# Fitting an antibody Fv to the helices of an ESAT-6-like protein

A leucine on one helix of this bacterial ESAT-6-like protein lies at the centre of the site, where phenylalanines from both chains of the starting antibody Fv meet it. The structures and binding outcomes described here all come from computation, and none is a measurement.

Target sequence: MPSSHLPTEDLRRLASELGRAGRVNDEALAGLDRSLAALEVKWSGAAQEAFYRQFQSLRPQMARLGVHLQLVAQQVEALVQRFESVDRS

Starting Fv: VH: QVQLVQSGAEVKKPGASVKVSCKVSGYTDDVYIIHWVRQAPGKGLEWMGGFVLDFDFPIYAQKFQGRVTMTEDTSTDTAYMELSSLRSEDTAVYYCATSEIINGQPRGMDPWGRGTLVTVSS VL: QSALTQPPSASGSPGQSVTISCTGTSSDTGGFDYVSWYQQHPGKAPKLMIYEVSKRASGVPDRFSGSKSGNTASLTVSGLQAEDEADYYCSSGGKSLFSPVFGTGTKVTVL

Here is the predicted structure of the unmutated complex.
């Protein structure tokens, strides 16, 4: 059996980048939530209501993207860990 | 309000497999993890693994790698945990529980199913 | 991955306070911002009491409080009542936020 050369350092870096992208996404969503809550106190009417409906549609999509980025990061780390455990045995 | 309904008690012989179900209802557009946690008689809680609903990415505790499979049937909103090569020490109550993920962070497990007793005896 | 260490038992008289510790190793440090506490009465499923170290779950009385310092989280039950007699478990993420680790459990007895 050839010993597969897995680029483990590069894959760990990719996992770290994916995790960071997820955190940036989640921080942005939290910031938007805060800004919109503050704005809701100051802004009312049909235009505000239409805007808030659009944000309510957007918010779940951003939340799902953040989770997806974290899950892919975890899968990449698990791949590296499986390779290293088999390689050591 | 999320509700979890688990399948009924099971009696199995050593070497068999068991498949416990957890029907999920009442969840929102948020992201949820279904956890599987077991508790042997007189013992503590033991996390077995989890499955993010709608993401087809199970994560297993290392102790159960190779013996456990966690799946979801999205057409019936039912999660499954299958444990193979059963031994007497697998006798336990098996719980499903949910965690909501908010801003990338899982909250605590709430609610919990009522549990499914699996008895492994010869 | 190591389990979180709790004292096996704790006790108090009605009206007193009981504090339960939950200690991780240094490898668990990243997970201690997301400690949860569960109460379990005999024959029942666990019930979430505290999440994110100190936030009470819905319907949980304010005599239940949580805190942390370093790798140790604490649950305090003040004004102890008979119904508080139960097993208590902490939970925290290990190296991954989607892979929780439970504590060893503490049996609380109300004298």
């Amino acid at each position: 059996m050839p010993s597969s050369h897995l680029p483990t350092e590069d894959l760990r870096r990719l996992a770290s980048e994916l995790g960071r992208a997820g955190r940036v996404n989640d921080e942005a969503l939290a910031g938007l939530d805060r800004s919109l809550a503050a704005l809701e106190v100051k802004w009312s009417g049909a235009a505000q209501e239409a805007f808030y409906r659009q944000f309510q549609s957007l918010r779940p999509q951003m939340a799902r993207l953040g989770v997806h980025l974290q899950l892919v990061a975890q899968q990449v780390e698990a791949l590296v860990q499986r390779f290293e455990s088999v390689d050591r045995s | 309000q999320v509700q979890l309904v688990q399948s009924g008690a099971e009696v199995k012989k050593p070497g068999a497999s068991v498949k416990v179900s957890c029907k999920v209802s009442g969840y929102t557009d948020d992201v949820y993890i279904i956890h599987w946690v077991r508790q042997a008689p007189g013992k503590g809680l033991e996390w077995m693994g989890g499955f993010v609903l709608d993401f087809d990415f199970p994560i297993y505790a290392q102790k159960f790698q190779g013996r456990v499979t966690m799946t979801e049937d999205t057409s019936t909103d039912t999660a499954y945990m299958e444990l193979s090569s059963l031994r007497s020490e697998d006798t336990a109550v098996y719980y499903c529980a949910t965690s909501e993920i908010i801003n990338g962070q899982p909250r605590g497990m709430d609610p919990w199913g009522r549990g499914t007793l699996v008895t492994v005896s010869s | 991955q190591s389990a979180l260490t709790q004292p096996p038992s704790a006790s108090g008289s009605p009206g007193q306070s009981v504090t339960i510790s939950c200690t991780g190793t240094s490898s668990d440090t990243g997970g201690f911002d997301y400690v949860s506490w569960y109460q379990q009465h005999p024959g029942k499923a666990p019930k979430l009491m505290i999440y994110e170290v100190s936030k009470r779950a819905s319907g949980v009385p304010d005599r239940f409080s949580g805190s942390k310092s370093g790798n140790t989280a604490s649950l305090t039950v003040s004004g102890l009542q008979a119904e508080d007699e139960a097993d208590y478990y902490c939970s925290s993420g290990g190296k991954s936020l989607f892979s929780p680790v439970f504590g060893t459990g503490t049996k609380v007895t109300v004298l």

Antibody residues always carry VH or VL, while unlabelled residues, such as that leucine, L71, belong to the target. Numbering runs sequentially along each chain and follows no antibody scheme. Each variant is built on the best design so far and compared with it.

## The loops around Q70, L71 and Q74

VH G104Y puts a large ring in CDR-H3, where the glycine backbone hydrogen-bonds to Q70. The mutation is predicted to weaken binding. The tyrosine cannot be placed reliably, so crowding is only a guess at the cause.

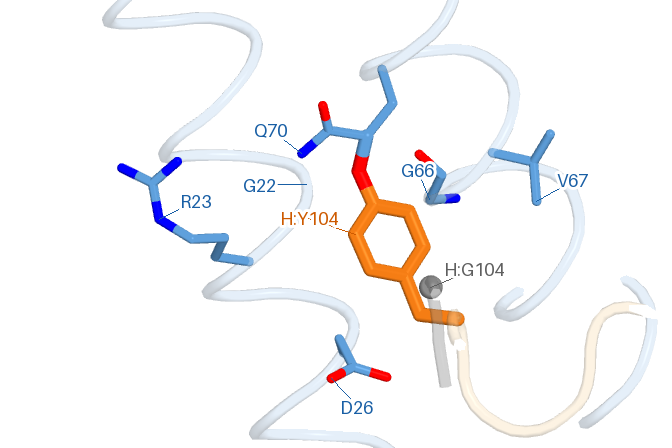
VH G104Y near D26, V67 and Q70, with the old side chain in gray, the new one in orange and target residues in blue. Here and below, any dashes link polar atoms that lie close in one sampled model; the text counts only contacts that most of the models share.

VL L97V shortens a CDR-L3 leucine that only grazes Q70. Predicted affinity hardly moves. The valine's position is uncertain, but the leucine probably has little contact to lose.

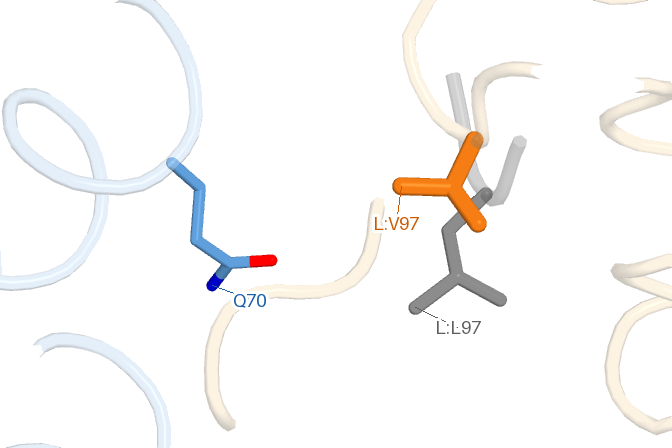
VL L97V beside Q70.

VH G104S adds a small polar side chain to the glycine that bonds to Q70. This variant ranks about level with the start and is set aside. The serine hydrogen-bonds to D26 instead, which looks like an even trade.

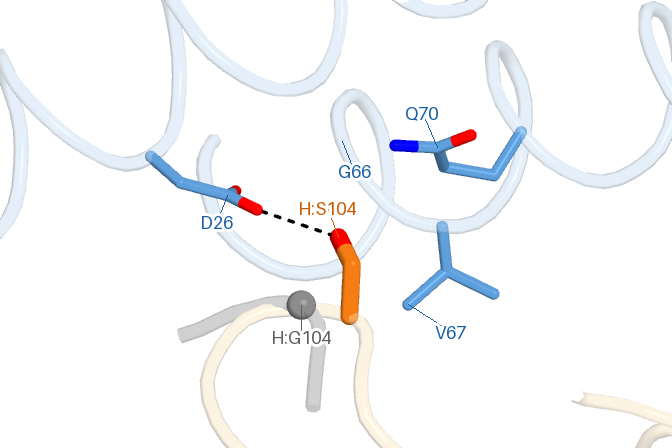
VH G104S with D26, G66, V67 and Q70.

In CDR-H2, VH I59L moves the branch point of a side chain resting against Q74. Predicted binding stays much the same. The leucine merely brushes L71 and Q74, and VH F55 loses its packing against L71, apparently at little cost.

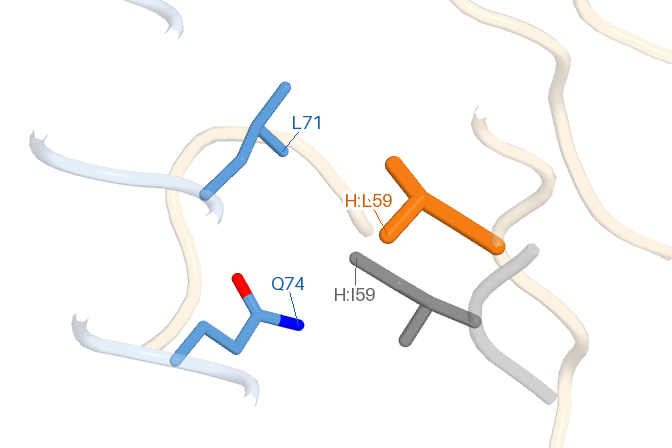
VH I59L next to L71 and Q74.

VH F57Y adds a hydroxyl to the CDR-H2 ring lying on L71 and Q75. It performs about as well as the start in silico. No dependable structure shows where the hydroxyl goes, and the phenylalanine stays.

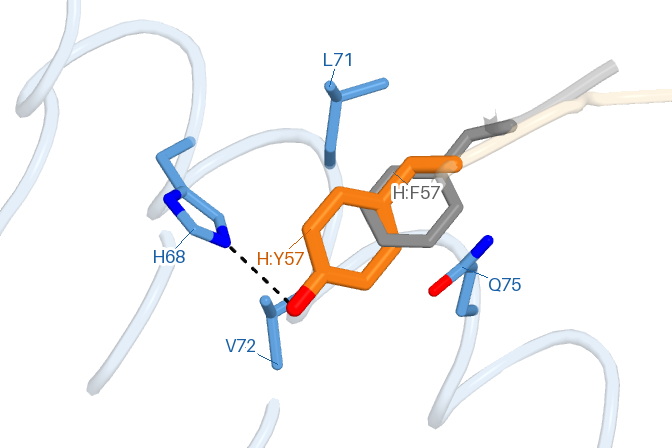
VH F57Y with H68, L71, V72 and Q75.

VL L97K replaces the leucine grazing Q70 with a long, amine-tipped side chain. Predicted affinity rises, and the mutation is carried forward. The lysine hydrogen-bonds to Q70, while the bonds from VH G104 to Q70 and from VL S96 to Q74 disappear. A flexible donor likely suits the glutamine's amide better than a hydrocarbon does.

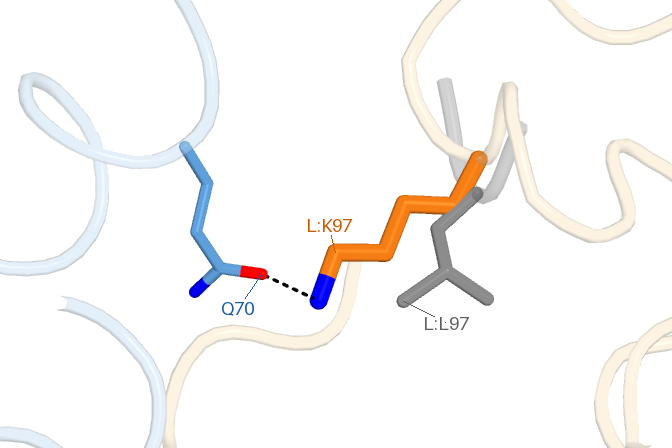
VL L97K beside Q70.

## The helix face from R64 to Q75

VH F57G removes a ring that now covers H68, L71, V72 and Q75. Predicted affinity falls sharply. The resulting pose is unreliable, but glycine presumably leaves this largely nonpolar patch uncovered and may loosen the loop.

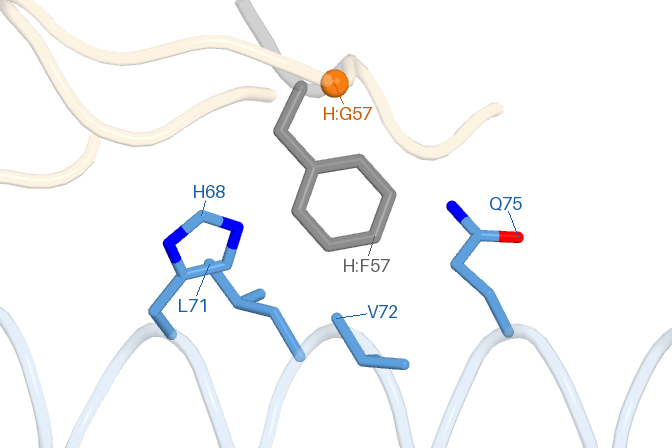
VH F57G laid onto the earlier design's pose, with H68, L71, V72 and Q75.

VL K97H exchanges the lysine bonded to Q70 for an imidazole. The variant ranks lower, with no trustworthy placement for the ring. Histidine can also donate a hydrogen bond, so lysine's advantage may lie in its reach, flexibility or charge.

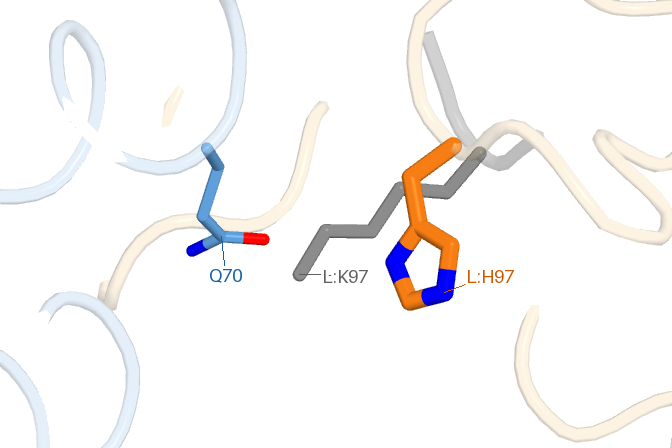
VL K97H next to Q70.

VH V31I adds a carbon to the CDR-H1 side chain that sits against R64 and V67. It outperforms the best design so far in silico and is kept. Isoleucine touches the same residues, perhaps filling the space beside V67 and the arginine's aliphatic stem more fully. A contact also appears elsewhere, between VH Q65 and R82, so the gain may not be entirely local.

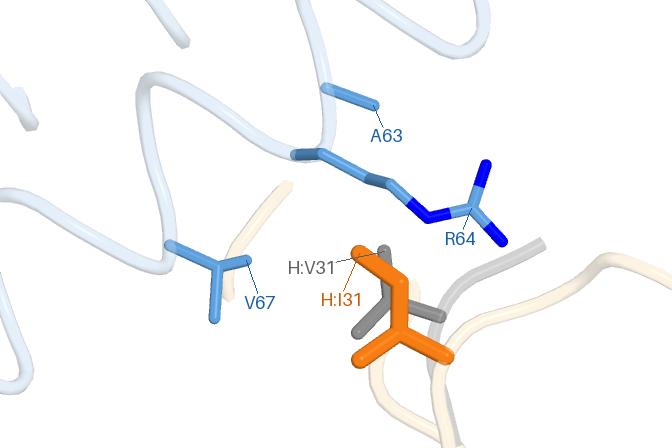
VH V31I with A63, R64 and V67.

VH F55S puts a small polar residue in place of the CDR-H2 ring spanning R64, V67, H68 and L71. Predicted affinity decreases. Serine only skims R64 and H68, and a new backbone hydrogen bond from VH L53 to R64 seems too little to repay the lost packing.

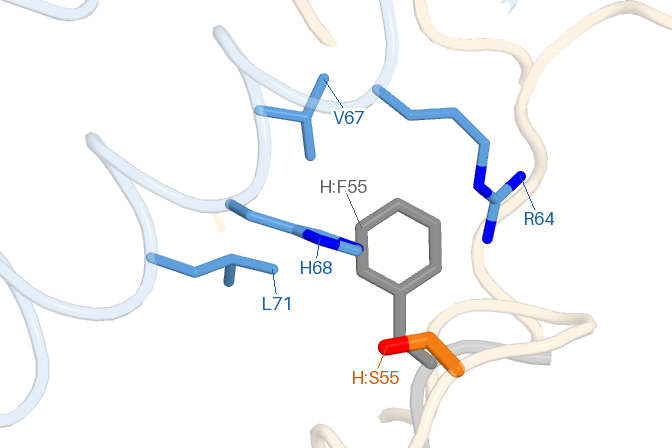
VH F55S with R64, V67, H68 and L71.

VL F98L trims the CDR-L3 residue that lies against V67, Q70, L71 and Q74 and bonds to Q74 through its backbone. The variant ranks far lower. Its contacts cannot be read with confidence, but a broad, flat ring may be needed to span these turns of the helix.

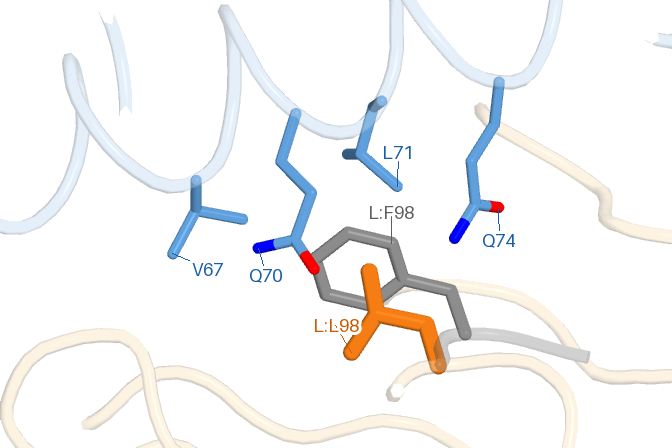
VL F98L with V67, Q70, L71 and Q74.

VH F55L makes the same substitution at the ring covering R64, V67, H68 and L71. Here predicted affinity is essentially unchanged, and the phenylalanine is retained. Leucine gives up L71 but keeps R64, V67 and H68, suggesting that nonpolar bulk over those residues is what matters.

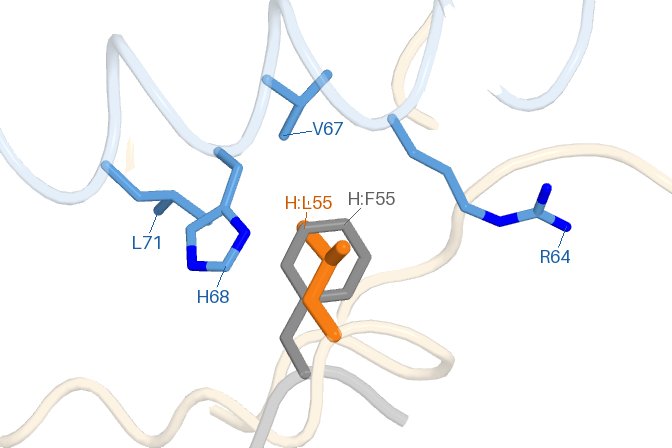
VH F55L with R64, V67, H68 and L71.

## CDR-L3 along the glutamines

VL S96K lengthens a serine that is now only in glancing contact with Q74. The ranking barely shifts, so the mutation is left behind. Lysine lies along Q74 and hydrogen-bonds to Q81; the cost of ordering and desolvating it may cancel those gains.

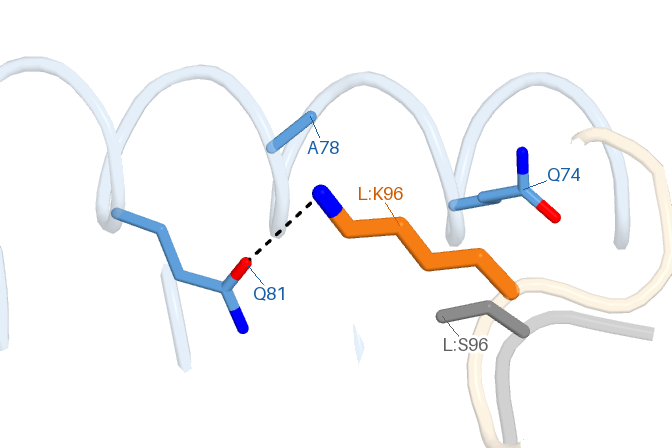
VL S96K with Q74, A78 and Q81.

VL K97P swaps the lysine bonded to Q70 for proline. This is predicted to weaken binding greatly. Proline makes no lasting contact with the target, and although VH G104 regains its bond to Q70, VL F98 loses its packing on V67 and its backbone bond to Q74. Proline's constrained backbone probably distorts the loop, spreading the damage to its neighbour.

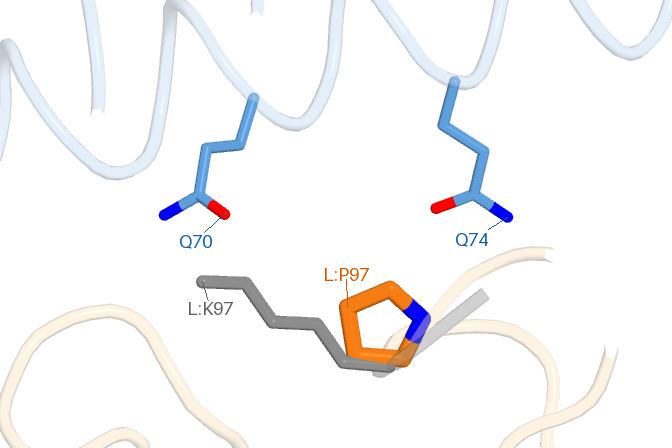
VL K97P with Q70 and Q74.

## CDR-H2 over H68 and L71

VH F55Y adds a hydroxyl to the ring on R64, V67, H68 and L71. The variant underperforms badly in silico and yields no reliable pose. Since leucine is tolerated and serine is not, a fair inference is that this spot disfavors polar groups, and it may also lack room for a longer ring.

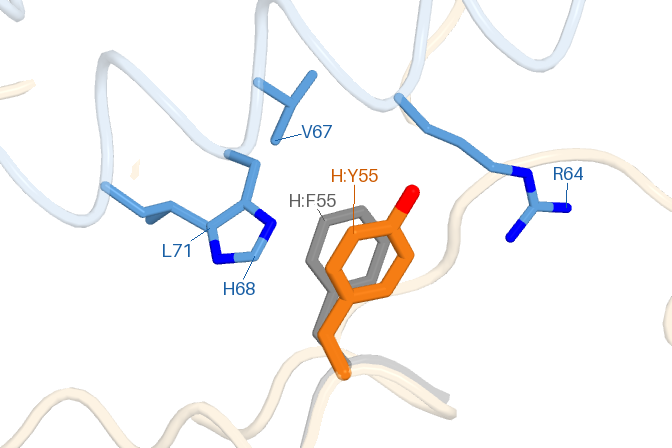
VH F55Y with R64, V67, H68 and L71.

VH I59L comes up again, now with the isoleucine only brushing L71 and Q74. Predicted affinity holds steady, and isoleucine stays. The leucine settles against L71, but this position seems peripheral in both backgrounds.

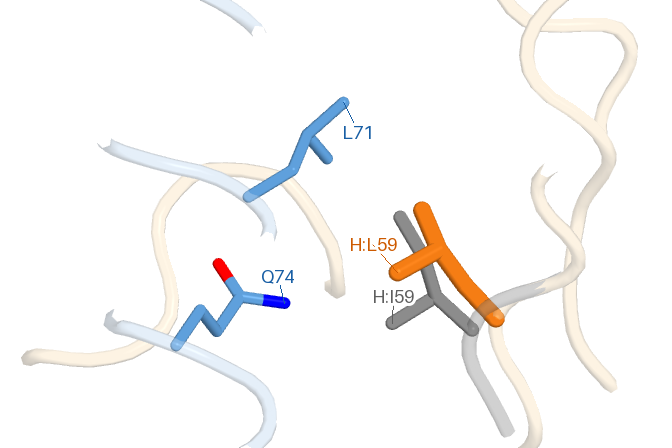
VH I59L beside L71 and Q74.

VH F57Y also returns, in a design carrying VL K97 and VH I31, where the ring contacts H68, L71, V72 and Q75. This time predicted affinity falls steeply. Tyrosine keeps H68, L71 and Q75 but loses V72, while VH Q65 parts from R82 and VL F98 from V67. The same mutation is neutral in the starting design, so the ring may now sit more snugly, with less room for a hydroxyl.

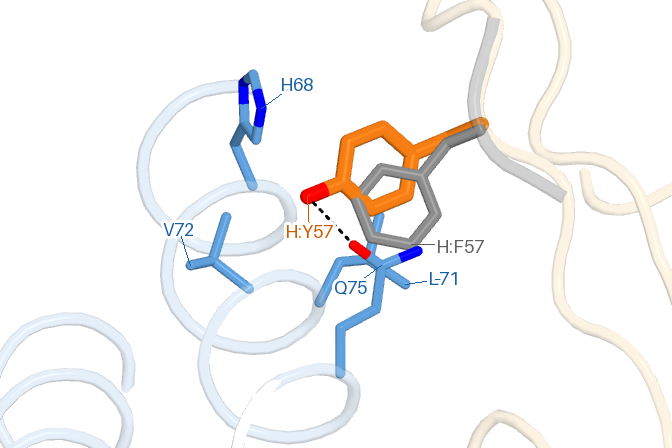
VH F57Y with H68, L71, V72 and Q75.

## CDR-H3 and the helix around D26

VH N103Y places an aromatic ring where asparagine makes only faint contact with D26 and R59. The mutation is predicted to strengthen binding and is kept. Tyrosine lies against L29, A30 and D33 and hydrogen-bonds to D33. This foothold on another helix apparently outweighs the loss of the contacts of VH Q65 with R82 and VL F98 with V67.

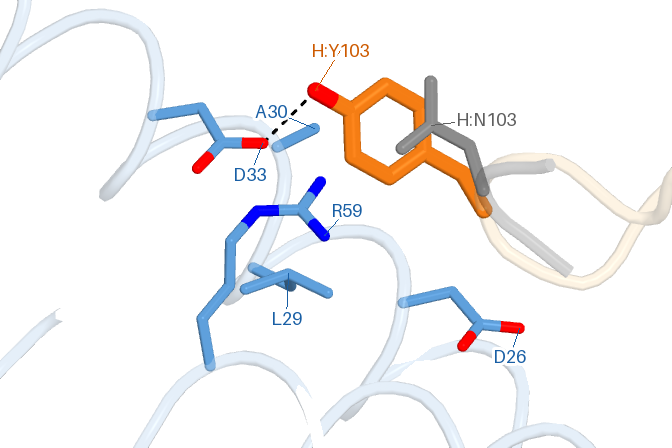
VH N103Y with D26, L29, A30, D33 and R59.

## The whole interface

The best design overall combines VL L97K, VH V31I and VH N103Y. It ranks far higher than the start, and its interface is predicted with confidence.

Final Fv: VH: QVQLVQSGAEVKKPGASVKVSCKVSGYTDDIYIIHWVRQAPGKGLEWMGGFVLDFDFPIYAQKFQGRVTMTEDTSTDTAYMELSSLRSEDTAVYYCATSEIIYGQPRGMDPWGRGTLVTVSS VL: QSALTQPPSASGSPGQSVTISCTGTSSDTGGFDYVSWYQQHPGKAPKLMIYEVSKRASGVPDRFSGSKSGNTASLTVSGLQAEDEADYYCSSGGKSKFSPVFGTGTKVTVL

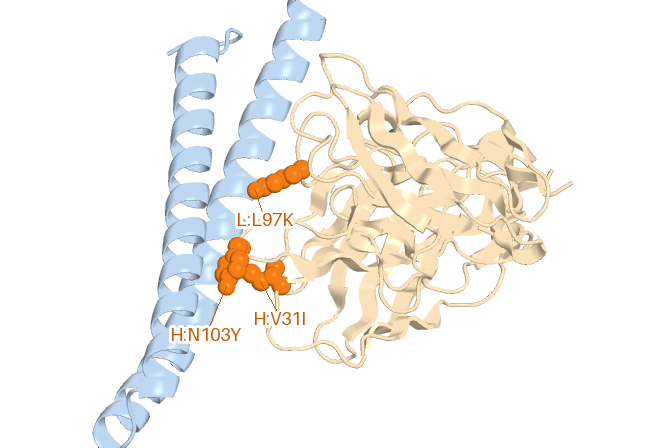
The final complex, with the target in pale blue, the Fv in pale orange and the side chains that differ from the start as orange spheres.

The predictions favor a nonpolar core over V67, H68, L71 and V72, carried by phenylalanines at VH 57 and VL 98 and by phenylalanine or leucine at VH 55. Around that core they favor isoleucine at VH 31 against R64 and V67, a flexible lysine at VL 97 to bond with Q70, and tyrosine at VH 103 to cover L29 and A30 while bonding to D33. Extra contacts from lysine at VL 96 or leucine at VH 59 bring no clear predicted benefit.

The changes to avoid, on these predictions, are cutting the CDR-H2 rings down to serine or glycine, leucine at VL 98, tyrosine at VH 104, and histidine or especially proline at VL 97. Hydroxyls are also best left off the rings at VH 55 and VH 57, bearing in mind that a substitution tolerated in one design can become costly once other positions change.